Designing a minibinder for a DUF4242 domain-containing protein

The target is a DUF4242 domain-containing protein from a Dehalococcoidia bacterium.

Target sequence: MGLYKVRRVVGELAQDEVDAAALRSIWCLSDYPNVTWHHSMWDKEAGELICLYEAPNEEIIREHAEAARLPCDEVREVSFIDPQEYLHG

Starting binder sequence: SEREEIKKEFKKALKDYIDLLIEIREKKEELDEEIKQELKQAVRKLKSALKKYAEDEERKEKIKEKIIDFLDDFVLGKDKEEAEEFVEKIVDN

Here is the predicted structure of the unmutated complex.
């Protein structure tokens, strides 16, 4: 299991198109029980989605993307840094 | 018959899923964790019912493809009547 950043070059999208992409992702995730979608960031100016997934490996993320008809331009394993772990009190 | 009950359960699971999609769109709800879990559950029920309804893998995959095509069309503006027609057409074939 690893945490992965997934970059998707989507260009200009309306909100409805992002919603459709999210629905396709959720539809396909039932076929990948060891893949978890946490959240995504939408950089509208760059025309990109940055999605955060937990998965066993990169290949499953790419398989999910193909099934869901989502761009999958870059997949890299990352670590999450939580500021709350550095706070006292 | 048993086959008719299987078809009825698939149709209900599909209708329940589509009704949830309609509700989300009409209320312009964000896909928060609660909504994502509701969608995941509806999809699991639908795929389970589809597995029983489809008599072979080719038909199962063809129906899955039609549903994912529907998701794109639905968000782009299919009305409630069109969504109900989709439910009826997919089970009448």
């Amino acid at each position: 299991m690893g945490l992965y950043k997934v970059r998707r070059v989507v260009g200009e999208l309306a909100q409805d198109e992002v919603d459709a992409a999210a629905l396709r992702s959720i539809w396909c995730l039932s076929d990948y029980p060891n893949v978890t979608w946490h959240h995504s960031m939408w950089d509208k100016e760059a025309g990109e989605l940055i999605c955060l997934y937990e998965a066993p490996n990169e290949e499953i993320i790419r398989e999910h993307a193909e099934a869901a008809r989502l761009p999958c331009d870059e997949v890299r394993e990352v670590s999450f840094i939580d500021p709350q772990e550095y706070l006292h009190g | 018959s048993e086959r008719e009950e299987i078809k009825k359960e698939f149709k209900k699971a599909l209708k329940d899923y589509i009704d949830l999609l309609i509700e989300i769109r009409e209320k312009k709800e964000e896909l928060d964790e609660e909504i994502k879990q509701e969608l995941k559950q509806a999809v699991r029920k639908l795929k389970s019912a589809l597995k029983k309804y489809a008599e072979d893998e080719e038909r199962k995959e063809k129906i899955k493809e039609k549903i994912i095509d529907f998701l794109d069309d639905f968000v782009l503006g299919k009305d409630k009547e069109e969504a109900e027609e989709f439910v009826e057409k997919i089970v009448d074939n």

All structures and effects described here come from computation, and none was measured in an experiment.

1. What happens when the binder changes V to A at position 43, L to D at position 71 and V to L at position 75? Predicted affinity decreases sharply, so the starting design remains the template, the best design so far on which each step builds. In the binder's third helix, L71 lies against target L23, R24 and W27, whereas D71 only grazes the target. A43 still meets target W27, and L75 trades target D16 for D19 and L23 while keeping A20. Putting a charge against a largely hydrophobic patch is the likeliest cost, though the mutations are not tested separately.

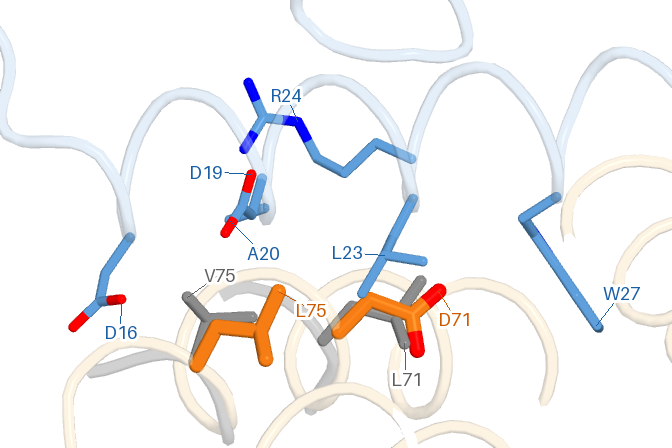
V to L at position 75 and L to D at position 71, near target D16, D19, A20, L23, R24 and W27, with old side chains in gray, new ones in orange and target residues in blue. Dashes in these pictures mark polar contacts in a single prediction; only those that persist from model to model count as bonds in the text.

2. What does V to S at position 43, in the binder's second helix, do? Predicted binding is improved, and this design becomes the template. Serine rests against target W27 just as valine does, and new contacts appear nearby: binder K36 reaches target I26, and binder K40 reaches target L29 and S30. The smaller side chain may let this helix settle closer to the target.

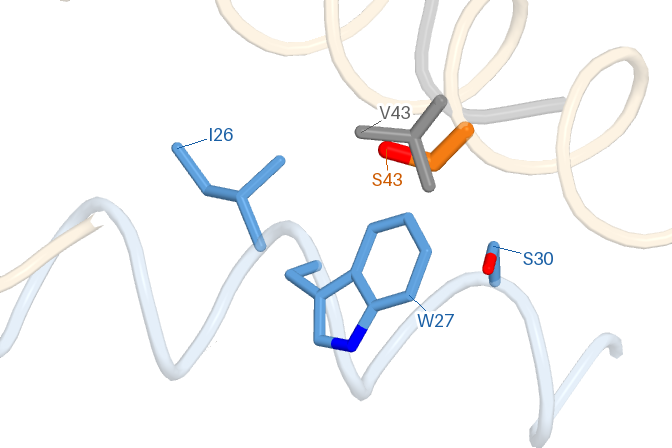
V to S at position 43, with target I26, W27 and S30.

3. How does the binder respond to I to K at position 68, in the third helix? The mutation is predicted to be harmless but brings no clear gain, and the template stays. Isoleucine lies against target R24 and W27. Lysine keeps only W27 of these and adds a hydrogen bond to the backbone of target A67, while binder D72 gains a salt bridge to target R69. However, the lysine's positive charge also comes close to that arginine, so gains and costs may cancel.

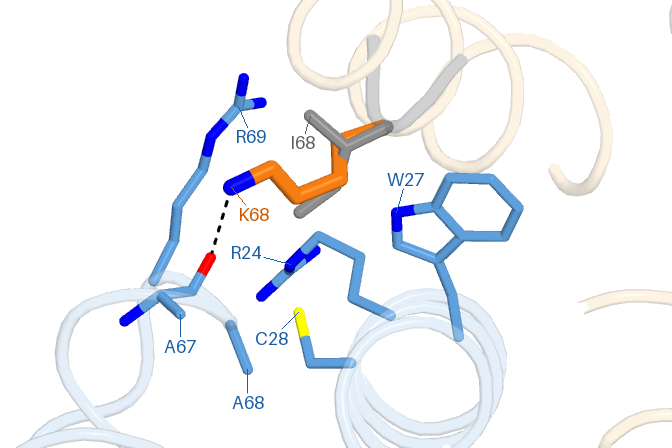
I to K at position 68, with target R24, W27, C28, A67, A68 and R69.

4. What follows from L to R at position 31, in the loop between the binder's first two helices? The variant is far inferior by the score and is dropped. Leucine only brushes target A22 and I26, and arginine finds no lasting contact. Elsewhere, the salt bridge from binder K64 to target D31 disappears. A charged side chain may be a poor match for this nonpolar spot, but such light contacts do not fully explain so large a loss.

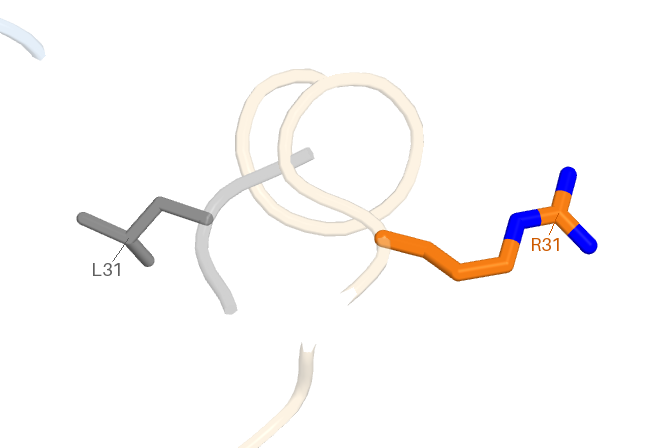
L to R at position 31, with the old binder overlaid on the new pose and no target residue near enough to draw.

5. What is the effect of V to A at position 75, in the third helix? Predicted affinity increases, and A75 joins S43 in the template. Valine here touches target D16, D19 and A20, while alanine keeps D19 and A20 and lets go of D16. No new contact accounts for the gain. One possibility is that a short side chain fits more easily against the target helix and keeps hydrophobic bulk away from its aspartates.

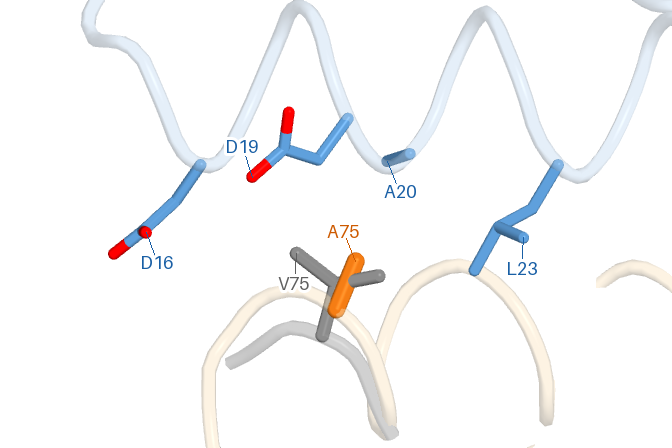
V to A at position 75, with target D16, D19, A20 and L23.

6. How does I to K at position 68 fare now that A75 is in place? Predicted binding is essentially unchanged, so the template keeps isoleucine, which here touches target R24, W27 and R69. Lysine gives up R24 and again hydrogen bonds to the backbone of target A67, at the price of sitting near the like charge of R69. As in step 3, the trade appears even.

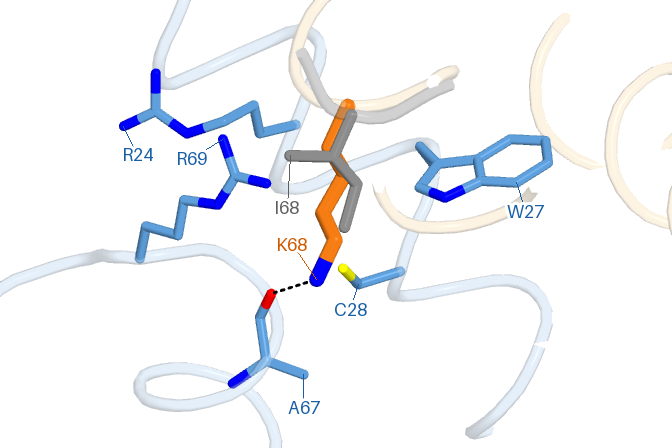
I to K at position 68, with target R24, W27, C28, A67 and R69.

7. What comes of combining L to F at position 31, K to L at position 40 and I to K at position 68? Together they are predicted to be helpful, and all three enter the template. In the loop, F31 lies against target D19, A22 and L23, where leucine makes only glancing contact. In the second helix, K40 touches target L29, but L40 spreads over I26, L29 and S30. K68 keeps isoleucine's partners and adds its hydrogen bond to target A67, still close to the charge of R69, while binder K64 gains contact with target W27. Since K68 alone makes little difference, the added hydrophobic coverage is a plausible cause, though neither F31 nor L40 is tested by itself.

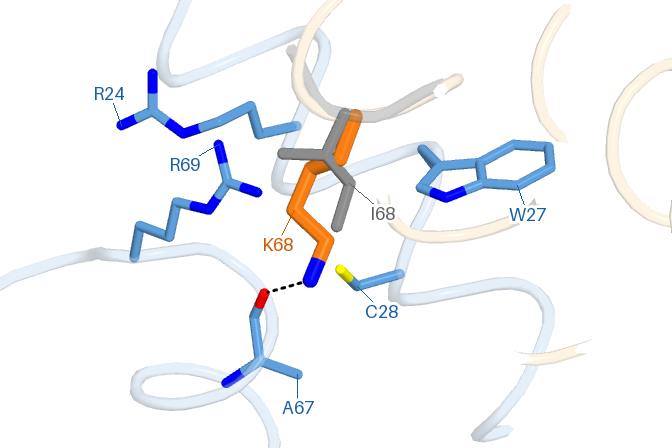
I to K at position 68, shown beside target R24, W27, C28, A67 and R69.

8. What about S to K at position 43? The mutation is predicted to be very harmful, and S43 stays. Serine sits directly against target W27, whereas the lysine variant cannot be placed reliably on the target, so its contacts are unknown. A long, charged side chain probably has no room here, which agrees with the gain on going from valine to serine.

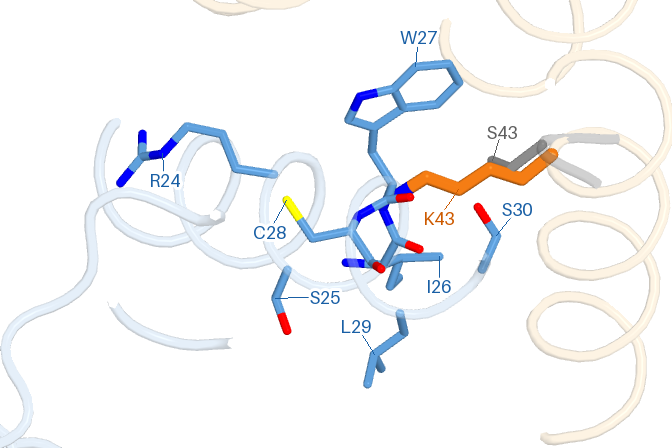
S to K at position 43, with the variant overlaid on the earlier design's pose and target residues R24 through S30 drawn.

9. How does the binder take L to I at position 46, I to V at position 67 and L to I at position 71? Predicted affinity holds about level, and the template is retained. All three helical positions touch target W27 before and after, and I71 keeps target L23 and adds R24. Elsewhere, binder Y17, D72 and A75 lose their packing against target W27, R24 and D19, respectively. The pocket around the tryptophan seems to tolerate modest changes of shape when these side chains stay hydrophobic.

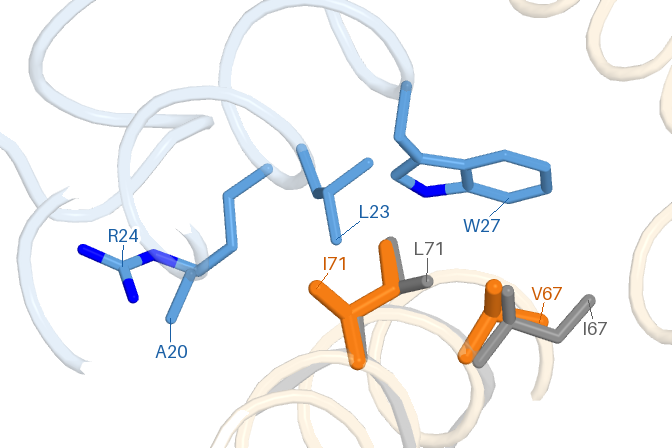
L to I at position 71 and I to V at position 67, with target A20, L23, R24 and W27.

10. What does Y to M at position 17, in the binder's first helix, do? The variant is about equal by the score and is not carried forward. Tyrosine touches target W27, while methionine has no consistent partner. Binder K64 gains a backbone hydrogen bond with target W27, and binder D72 loses its salt bridge to target R69. Either these shifts offset each other or the tyrosine contact contributes little.

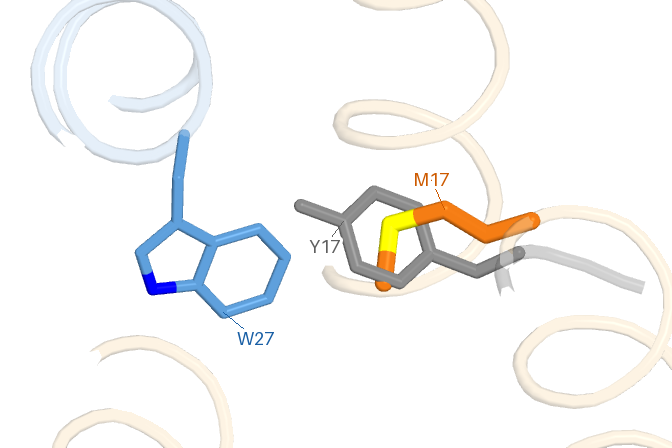
Y to M at position 17, with target W27.

11. What happens with R to K at position 44, in the second helix? Predicted binding is much the same, and the template keeps arginine. Both side chains are long and positively charged, and both lie against target S30. The contact apparently does not depend on arginine's guanidinium group.

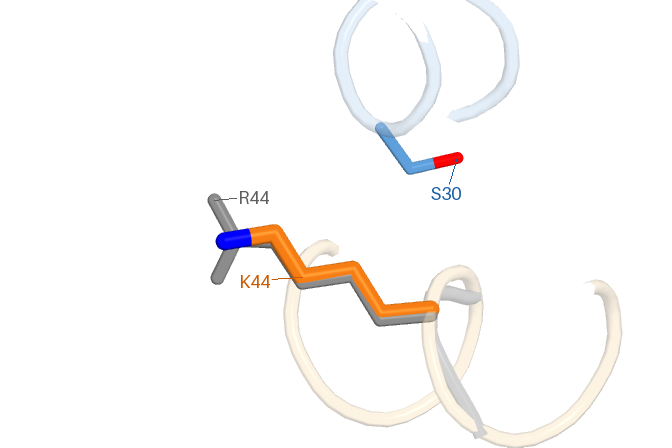
R to K at position 44, with target S30.

12. What is the joint effect of E to K at position 4, F to L at position 31 and K to L at position 68? The set is predicted to be harmless, with no clear benefit, and is left out. Position 4, in the first helix, stays clear of the target. L31 gives up phenylalanine's packing on target D19, A22 and L23 and just skims A22 and I26. L68 still touches target R24, W27 and R69, shedding both the hydrogen bond and the charge conflict. With F31 and K68 gone and little lost, L40 may matter most in step 7, although these mutations could be compensating for one another.

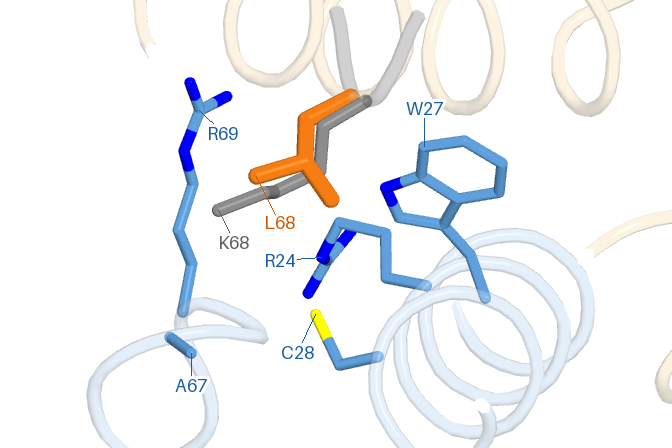
K to L at position 68, with target R24, W27, C28, A67 and R69.

13. How does K to G at position 28, in the same loop as F31, turn out? Predicted affinity hardly moves, and the template stands. Neither residue has a lasting contact with the target, and the only loss is the packing of binder D72 on target R24. The loop appears to accept the extra flexibility of glycine.

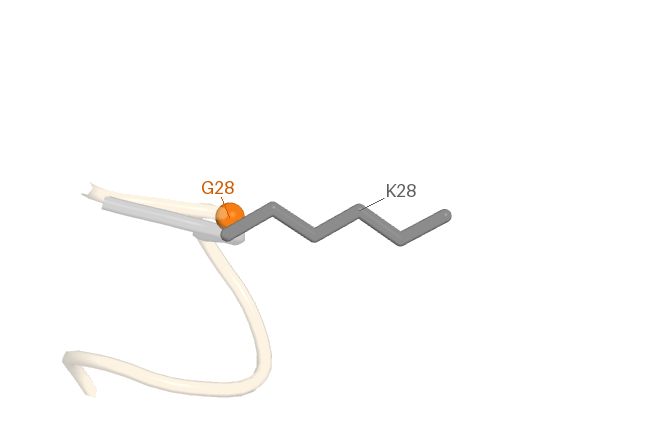
K to G at position 28, with no target residue within drawing range.

14. And K to V at position 60, in the third helix? Predicted binding is again about unchanged, so K60 remains. Neither lysine nor valine engages the target, which is probably why removing the charge has so little effect.

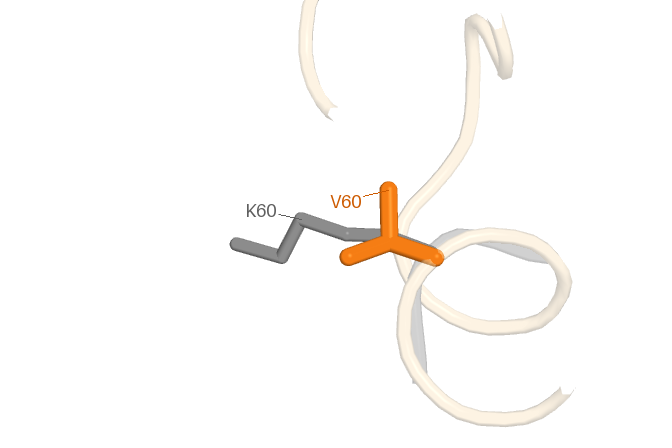
K to V at position 60, with no target residue close enough to show.

15. What results from I to R at position 67, D to W at position 72 and A to Y at position 75, all in the third helix? Predicted binding is greatly reduced, and the variant is discarded. In the template, I67 lies against target W27, D72 forms salt bridges with target R24 and R69, and A75 fits against target D19 and A20. The variant yields no dependable binding arrangement. Charge in the tryptophan pocket, lost salt bridges or bulk at position 75 could each be responsible.

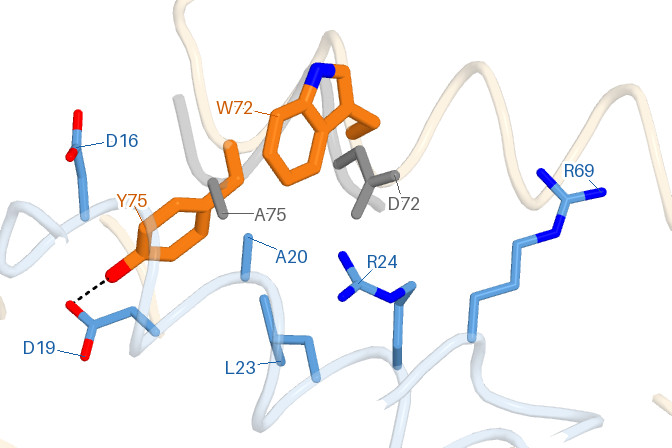
A to Y at position 75 and D to W at position 72, with target D16, D19, A20, L23, R24 and R69.

16. What happens with L to W at position 46, K to A at position 68 and L to H at position 76? Predicted affinity decreases steeply, and the template is kept. In it, L46 and K68 both touch target W27, K68 also reaches target R24, A67 and R69, and L76 in the third helix rests on target D16 and E17. The variant's position on the target is too uncertain to read contacts from. Tryptophan may overfill the pocket and alanine may leave a gap, but no single mutation can be blamed.

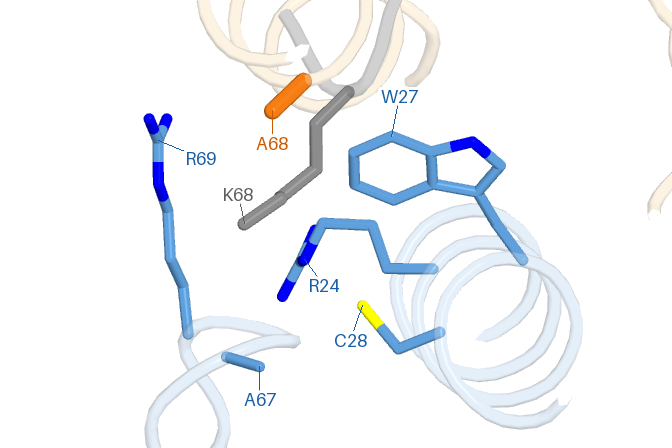
K to A at position 68, with target R24, W27, C28, A67 and R69.

The best design overall is the template from step 7, which differs from the start by F31, L40, S43, K68 and A75. It is far superior to the starting design by the score, and its interface is predicted with confidence.

Final binder sequence: SEREEIKKEFKKALKDYIDLLIEIREKKEEFDEEIKQELLQASRKLKSALKKYAEDEERKEKIKEKIKDFLDDFALGKDKEEAEEFVEKIVDN

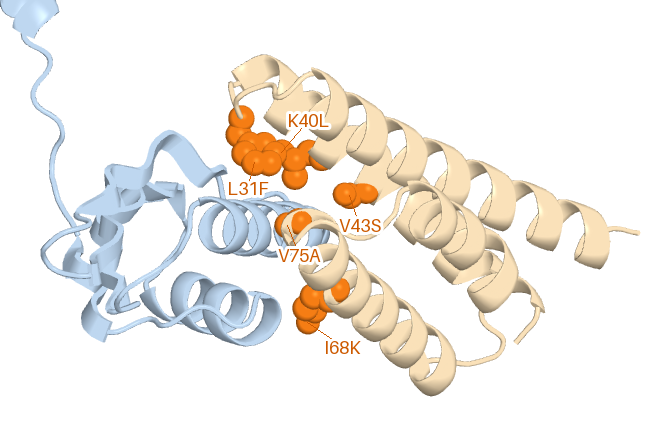
The whole final complex, with the target in pale blue, the binder in pale orange and side chains that differ from the start as orange spheres.

The predictions favor a binder that encloses target W27. Binder L46, I67 and L71 supply medium-sized hydrophobic side chains, and similar ones are tolerated. Position 68 accepts isoleucine, leucine or lysine, and Y17 appears replaceable. Small residues do best where the helices press close: serine at position 43 against target W27, and alanine at position 75 against target D19 and A20. Hydrophobic coverage of target A22, L23, I26 and L29 comes with the gain from binder F31 and L40, with the evidence leaning toward L40.

Around this core, the modelled interface pairs opposite charges. Binder K47 and K64 meet target D31, binder D72 meets target R24 and R69, and binder E65 and D69 also meet R69, though none of these positions is mutated alone. Binder positions 28 and 60 make little difference.

The predictions argue most directly against lysine at binder position 43 and arginine at position 31. Less certainly, because the mutations come in groups, they also argue against charges at positions 67 and 71 and large aromatic side chains at positions 46, 72 and 75.